# Reading a nanobody's interface with Cas1, edit by edit

The target is a bacterial sequence from the CRISPR-associated endonuclease Cas1: MIKRIVEVSQAGTFLSVKLGQLVVRRDGQAVGQVPCEDIGVLLVDHTGVTYTHSVLTTLLEHGAAVVICNGQHHPAGMLMPMEGNSVQT

The starting binder is a nanobody of 121 residues: QVQLQESGGGLVQAGGSLRLSCAASGRTSSLYGMGWYRQAPGKERELVATILRFVLKIYADSVRGRFTIARDNAKNTVYLQMNSLNPEDTAVYYCNADPSRSVGGGSYDYWGQGTQVTVSS

The two are predicted to dock like this:
């Protein structure tokens, strides 16, 4: 499986999920999409980026991490998958 | 038709830097992605970095924090700034232009001729 680092660092960027794809819009216009299964890390490096809850859950369910940066562009926190995914159905 | 002209490759010592450029000409209004792939001898061609318009940057994990992609839309040119180079970065680097909004999409991507990057220890 090829895992990629997806960086989003522009104000006005909105992230959502549709049909297993991370959909990227900026100022209401579609920019592109990336299969969530190909994402190893989503790096959000601007306080003006917004996303739906489903972005977070879908990425975590595919084993990806989500890194949130502060206004100085330093990592402030990380969301990581819970271990129970493989134990519970 | 889109033509891609690469420049900036060469020989550099470990720890050094290079900047690759790729200028696109022709029907460039249909392009969503531009970026770089590389192929070392005996290995498969791999994604290094790509940028969809000016918003979405995607990097291979192996170049994280060392390489930066940028796109100048007015010049239809993409740049790859390569810092902290090591011998494992030695490869032919190919410019890629992609009409697809998805990374790794499109059957008819455009490719440059390749430029050699050699990093000596």
């Amino acid at each position: 499986m090829i895992k990629r680092i997806v960086e989003v660092s522009q104000a006005g960027t909105f992230l959502s999920v549709k049909l297993g794809q991370l959909v990227v819009r900026r100022d209401g216009q579609a920019v592109g999409q990336v299969p969530c299964e190909d994402i190893g890390v989503l790096l959000v490096d601007h306080t003006g980026v917004t996303y739906t809850h489903s972005v977070l859950t879908t990425l975590l369910e595919h084993g990806a991490a989500v890194v949130i940066c502060n206004g100085q562009h330093h990592p402030a926190g990380m969301l990581m998958p819970m271990e129970g995914n493989s134990v519970q159905t | 038709q889109v033509q891609l002209q690469e420049s900036g490759g060469g020989l550099v010592q470990a720890g050094g830097s290079l900047r690759l450029s790729c200028a696109a000409s022709g029907r460039t209004s249909s392009l969503y992605g531009m970026g770089w792939y590389r192929q070392a001898p005996g290995k498969e061609r791999e994604l290094v970095a790509t940028i969809l318009r000016f918003v979405l940057k995607i990097y291979a994990d192996s170049v994280r924090g060392r390489f930066t992609i940028a796109r100048d839309n007015a010049k239809n040119t993409v740049y790859l700034q390569m810092n902290s180079l090591n011998p494992e970065d030695t490869a032919v680097y190919y410019c890629n232009a992609d009409p697809s909004r998805s990374v790794g999409g499109g059957s008819y991507d455009y490719w440059g001729q390749g430029t050699q990057v050699t990093v000596s220890s």

Our site lies on the target's strands at K3 to V8, T13, V24, R26 and Q29 to P35, with loop residues S9 and Q10. Numbering runs sequentially along each chain, without an antibody scheme. All structures and binding effects here are computed, and none has been measured.

Each variant is compared with the baseline, the best design so far. We begin with a binder that the model cannot place reliably on the target.

## 1. Positions 55 and 102

Does the binder hold more tightly with V to A at position 55 and S to H at position 102? No, predicted binding is weaker. The edits trim a CDR2 side chain and put a ring into CDR3. Neither design has a reliable placement, so contacts cannot tell us why.

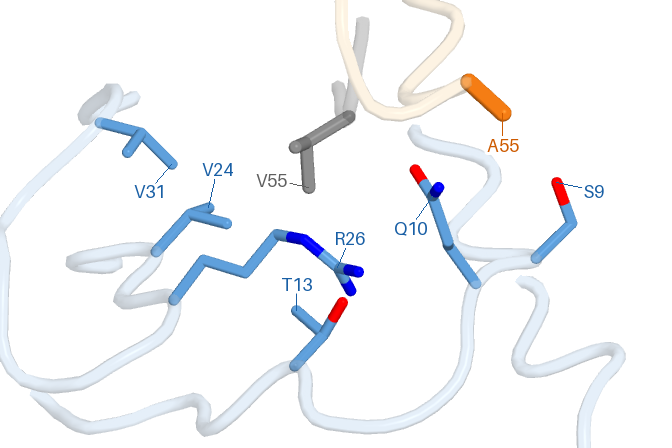
V to A at position 55 near target T13, V24, R26 and V31, with the old side chain gray, the new one orange and target residues blue, as in all close-ups. Here and below, any dashes link polar atoms that lie close in one sampled model; the text follows the consensus of the predictions, so the two can differ.

## 2. Positions 58 and 59

What is the impact of I to R at position 58 with Y to F at position 59? Negative, the model predicts. CDR2 gains a positive charge and loses a hydroxyl. The docking remains uncertain, and we cannot separate the two effects.

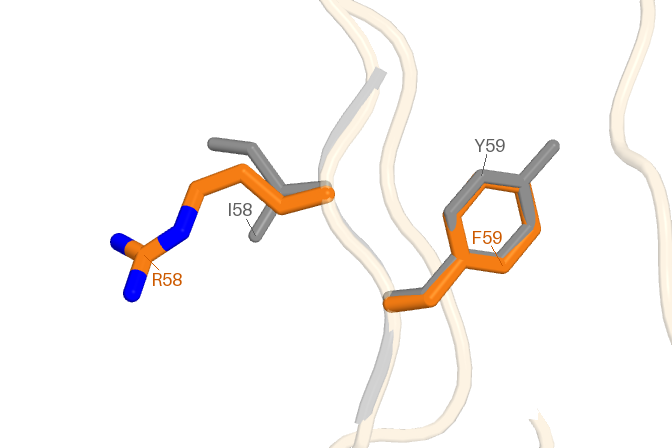
I to R at position 58 and Y to F at position 59, with no target residue close enough to draw.

## 3. Positions 58 and 104

Do I to F at position 58 and G to L at position 104 loosen the binder's hold? Yes, the predicted hold is reduced. Both add hydrophobic bulk, in CDR2 and CDR3 respectively, but there is no dependable interface to explain the loss.

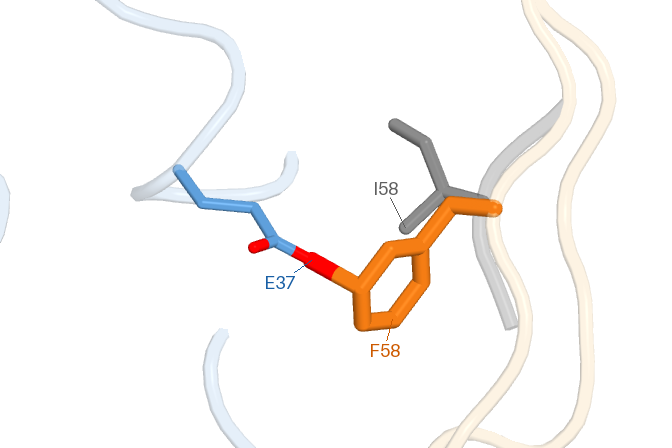
I to F at position 58, with target E37.

## 4. Positions 59 and 101

Does affinity improve with Y to W at position 59 and R to M at position 101? No, computed affinity is about steady. A larger ring in CDR2 and one charge fewer in CDR3 leave the binder's placement unresolved.

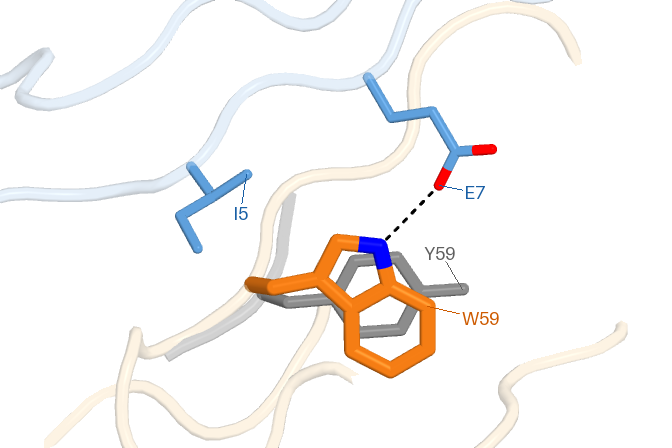
Y to W at position 59, with target I5 and E7.

## 5. Position 102

Does S to D at position 102 weaken binding? No, predicted binding looks much the same. This adds a negative charge to CDR3, but with no settled pose we cannot say what it faces.

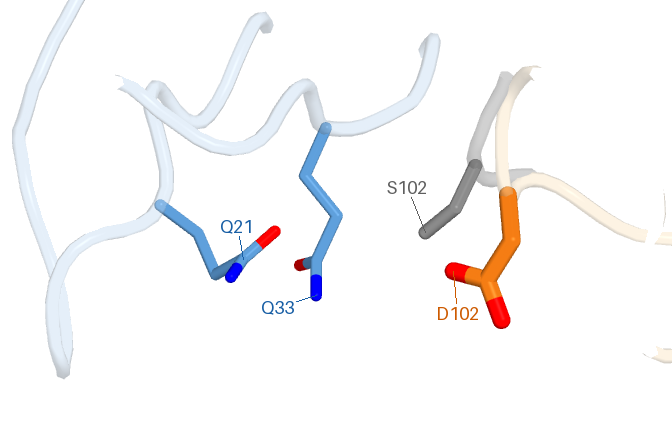
S to D at position 102, with target Q21 and Q33.

## 6. Positions 56 and 101

After L to M at position 56 and R to S at position 101, does binding go down? No, it stays roughly level in the model. CDR2 gets a more flexible side chain and CDR3 a shorter, neutral one. With docking still uncertain, this says little about what either position needs in a complex.

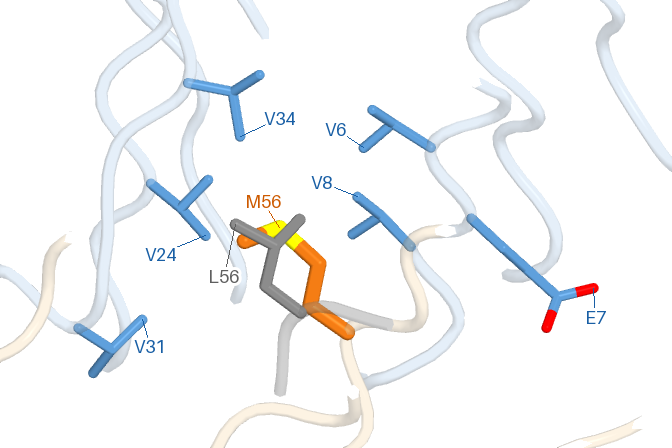
L to M at position 56, with target V6, V8, V24, V31 and V34.

## 7. Positions 29 and 54

Is binding tighter with S to F at position 29 and F to E at position 54? Yes, it is predicted to be far tighter, and both edits enter the baseline.

The binder now has a credible pose, yet F29 in CDR1 makes no lasting target contact, and E54 in CDR2 only grazes target Q10. Perhaps glutamate suits a water-exposed spot better than phenylalanine, or the edits reshape the loops. The contacts do not explain the gain, and neither edit can claim it alone.

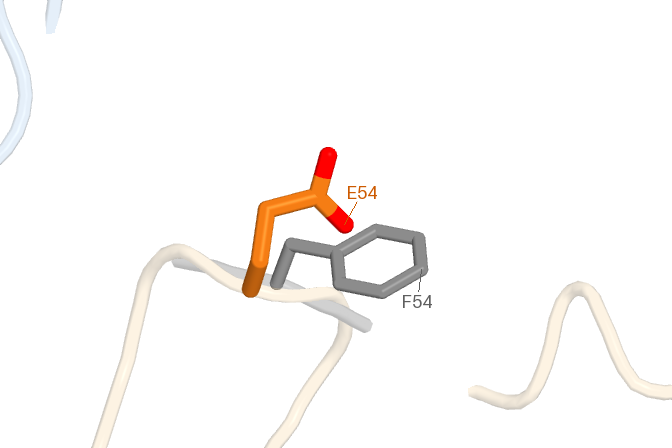
F to E at position 54, with no target residue close enough to draw.

## 8. Positions 53 and 103

How do R to N at position 53 and V to L at position 103 affect binding? The predicted effect is strongly negative. In the baseline, CDR2's R53 hydrogen-bonds to the backbone of target A30 and rests against V31, while CDR3's V103 brushes target Q33, V34 and P35. The variant loses its reliable pose. Asparagine may be too short to replace arginine, though L103 could also contribute.

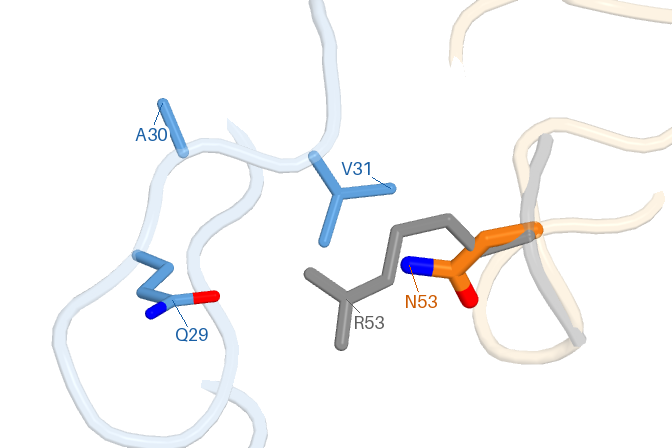
R to N at position 53, with target Q29, A30 and V31.

## 9. Positions 52 and 59

Is the hold reduced by L to F at position 52 and Y to D at position 59? Yes, the modelled hold is far weaker. In CDR2, L52 lay against target V31, and Y59 paired backbone to backbone with target I5. Now the docking is uncertain. Aspartate generally favors strands less than tyrosine and may upset that pairing, but this variant cannot single it out.

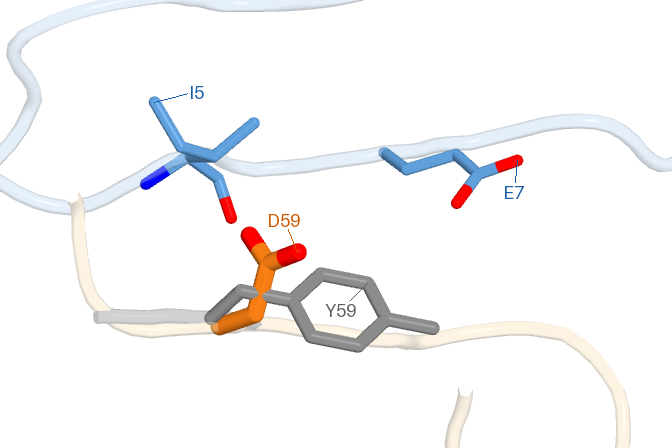
Y to D at position 59, with target I5 and E7.

## 10. Positions 32 and 58

Do Y to L at position 32 and I to L at position 58 improve affinity? No, predicted affinity drops sharply, and the pose becomes unreliable. Binder I58 sat against target R4, V6 and V34, and leucine, which branches farther from the backbone, may fit there poorly. Y32 had no persistent target contact, but it could support the binder's loops from CDR1.

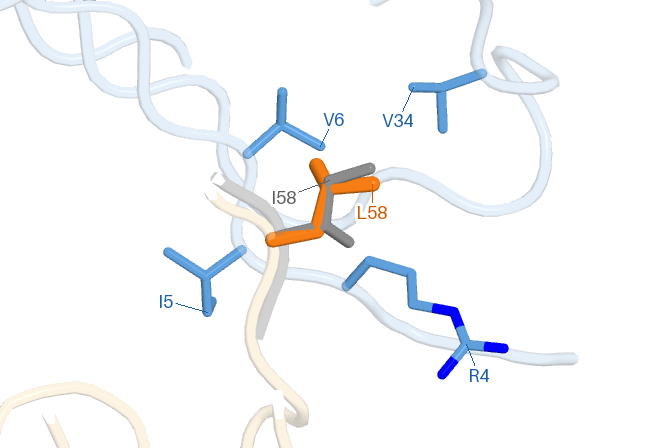
I to L at position 58, with target R4, I5, V6 and V34.

## 11. Position 107

Does S to E at position 107 weaken binding? No, computed binding looks about the same. Neither side chain keeps contact with the target, so this part of CDR3 probably leaves the new charge in water. The baseline keeps S107.

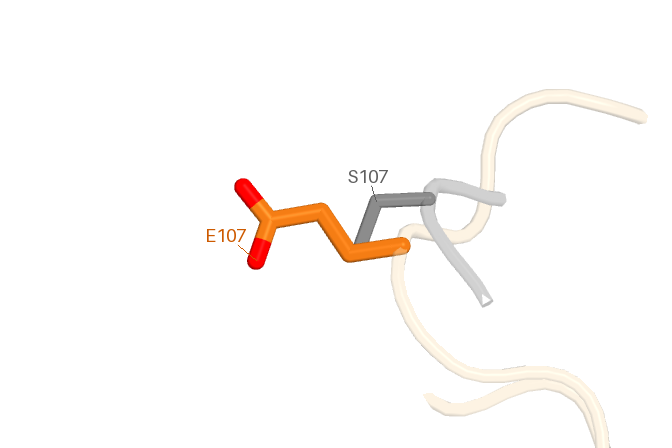
S to E at position 107, with no target residue close enough to draw.

## 12. Position 53

Does binding fall after R to T at position 53? Yes, predicted binding falls a long way, and the binder no longer docks reliably. Here we have a single edit to blame. Threonine probably cannot reproduce arginine's reach to the backbone of target A30 while also covering V31.

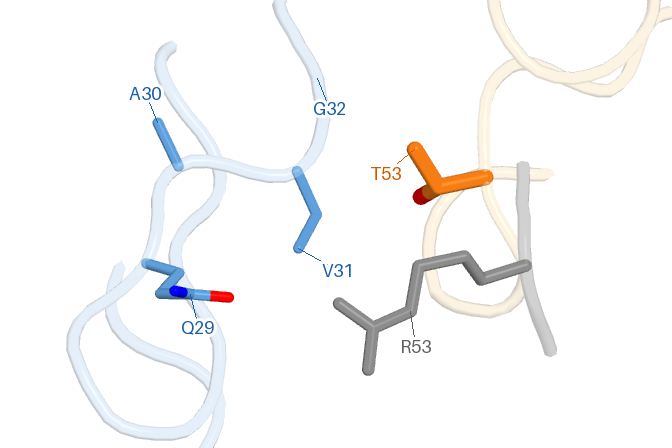
R to T at position 53, with target Q29, A30, V31 and G32.

## 13. Positions 53 and 56

Do R to M at position 53 and L to Y at position 56 give tighter binding? No, modelled binding is far weaker, with no dependable pose. Methionine is long, but its side chain cannot donate a hydrogen bond to target A30. Tyrosine may also crowd the spot where binder L56 met target V24. Either could account for the loss.

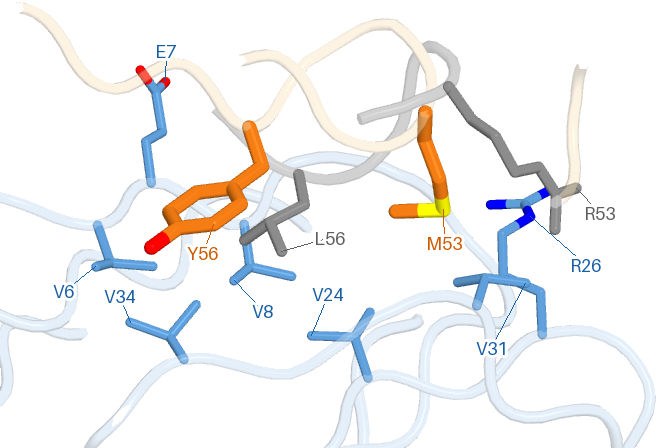
L to Y at position 56 and R to M at position 53, with target V6, V24, R26 and V31.

## 14. Positions 56 and 57

What is the impact of L to R at position 56 with K to V at position 57? Strongly negative, by prediction, and the placement becomes uncertain. Arginine brings a charge to where leucine touched the hydrophobic target V24. Binder K57 both paired with the backbone of target E7 and lay against that residue. Valine could keep the pairing, but lacks lysine's length and complementary charge. Both edits are plausible causes.

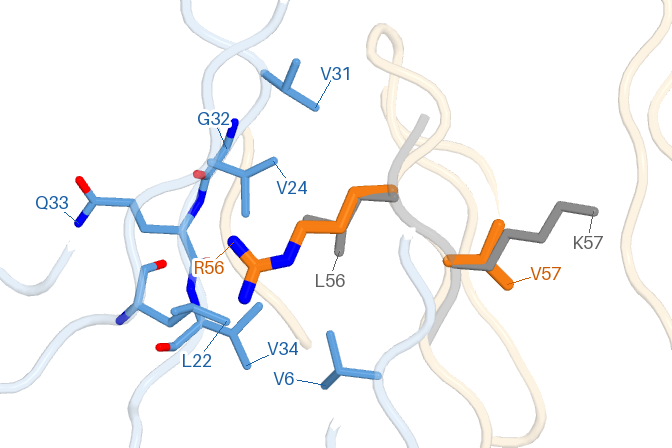
L to R at position 56 and K to V at position 57, with target V6, V24, V31 and V34.

## 15. Position 58

Does I to V at position 58 reduce the hold? No, the predicted hold becomes firmer, and V58 joins the baseline.

Valine keeps the contacts with target R4 and V6 and gives up V34. Elsewhere, binder E54 gains a hydrogen bond to target Q10 involving the backbone, and binder D61 pairs backbone to backbone with target K3. Valine retains isoleucine's strand-friendly branching with one carbon fewer, which may let the chains settle closer together.

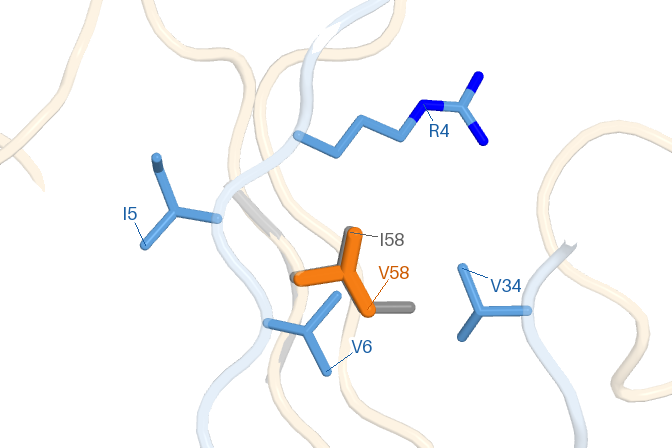
I to V at position 58, with target R4, I5, V6 and V34.

## 16. Positions 52 and 53

Does affinity improve with L to F at position 52 and R to K at position 53? No, predicted affinity is about steady, so the baseline stands. F52 still meets target V31, and K53 preserves both the A30 backbone bond and the V31 contact. Binder L56 and V103 also pick up contacts with target G32 and R4, respectively.

Lysine, like arginine, is a long, positive hydrogen-bond donor, which likely explains the tolerance. The acceptance of F52 points toward D59 as the trouble in variant 9, although the baseline has since changed.

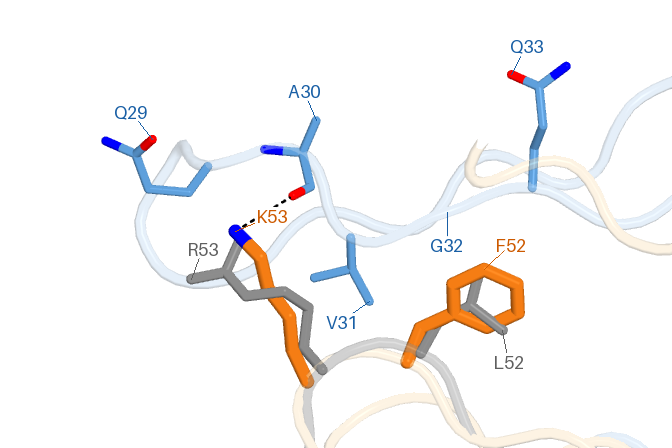
R to K at position 53 and L to F at position 52, with target A30, V31 and G32.

## 17. Positions 102 and 105

Does binding go down after S to R at position 102 and G to D at position 105? No, predicted binding goes up, and both CDR3 edits are kept.

S102 hydrogen-bonded to target Q33, whereas R102 lies against it. Position 105 has no sustained target contact before or after, and binder L56 loses its contact with target V34. Arginine's longer chain may cover Q33 better, or aspartate may stiffen the loop, but the contacts do not decide between them.

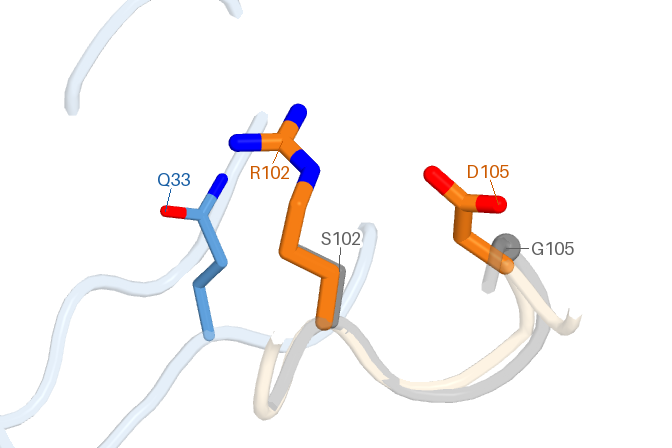
S to R at position 102 and G to D at position 105, with target Q33.

## What this target wants

The best design overall is variant 17: QVQLQESGGGLVQAGGSLRLSCAASGRTFSLYGMGWYRQAPGKERELVATILREVLKVYADSVRGRFTIARDNAKNTVYLQMNSLNPEDTAVYYCNADPSRRVGDGSYDYWGQGTQVTVSS

It carries F29, E54, V58, R102 and D105. It is predicted to bind far better than the start, with a confidently modelled interface.

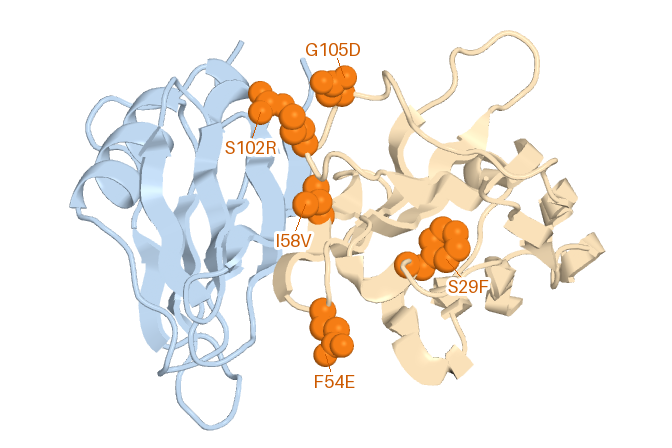
The final complex, with the target pale blue, the binder pale orange and side chains that differ from the start as orange spheres.

The predictions favor a binder that pairs with the target's backbone in two places. Binder K57, Y59 and D61 bond to target E7, I5 and K3, while binder R101 and V103 bond to target Q33. R101 also reaches the backbone of target A30 and V31.

Around these bonds, the model favors hydrophobic side chains of modest size. Binder V58 sits against target R4 and V6, L56 against V24, V55 against T13, R26 and V31, and V103 against V34. Binder L52 covers target V31 and G32, and phenylalanine appears tolerable there alongside K53. From the framework, L47 and R64 meet target R4 and I5.

The clearest predicted preferences are valine over isoleucine at binder position 58 and a long, positive donor at 53, arginine or probably lysine. F29 with E54, and R102 with D105, are best retained as pairs, since their separate effects are unknown.

The predictions argue against short or nonpolar residues at 53, with threonine the isolated case. More tentatively, because these came with other edits, they disfavor tyrosine or arginine at 56, valine at 57, leucine or larger residues at 58, and aspartate at 59.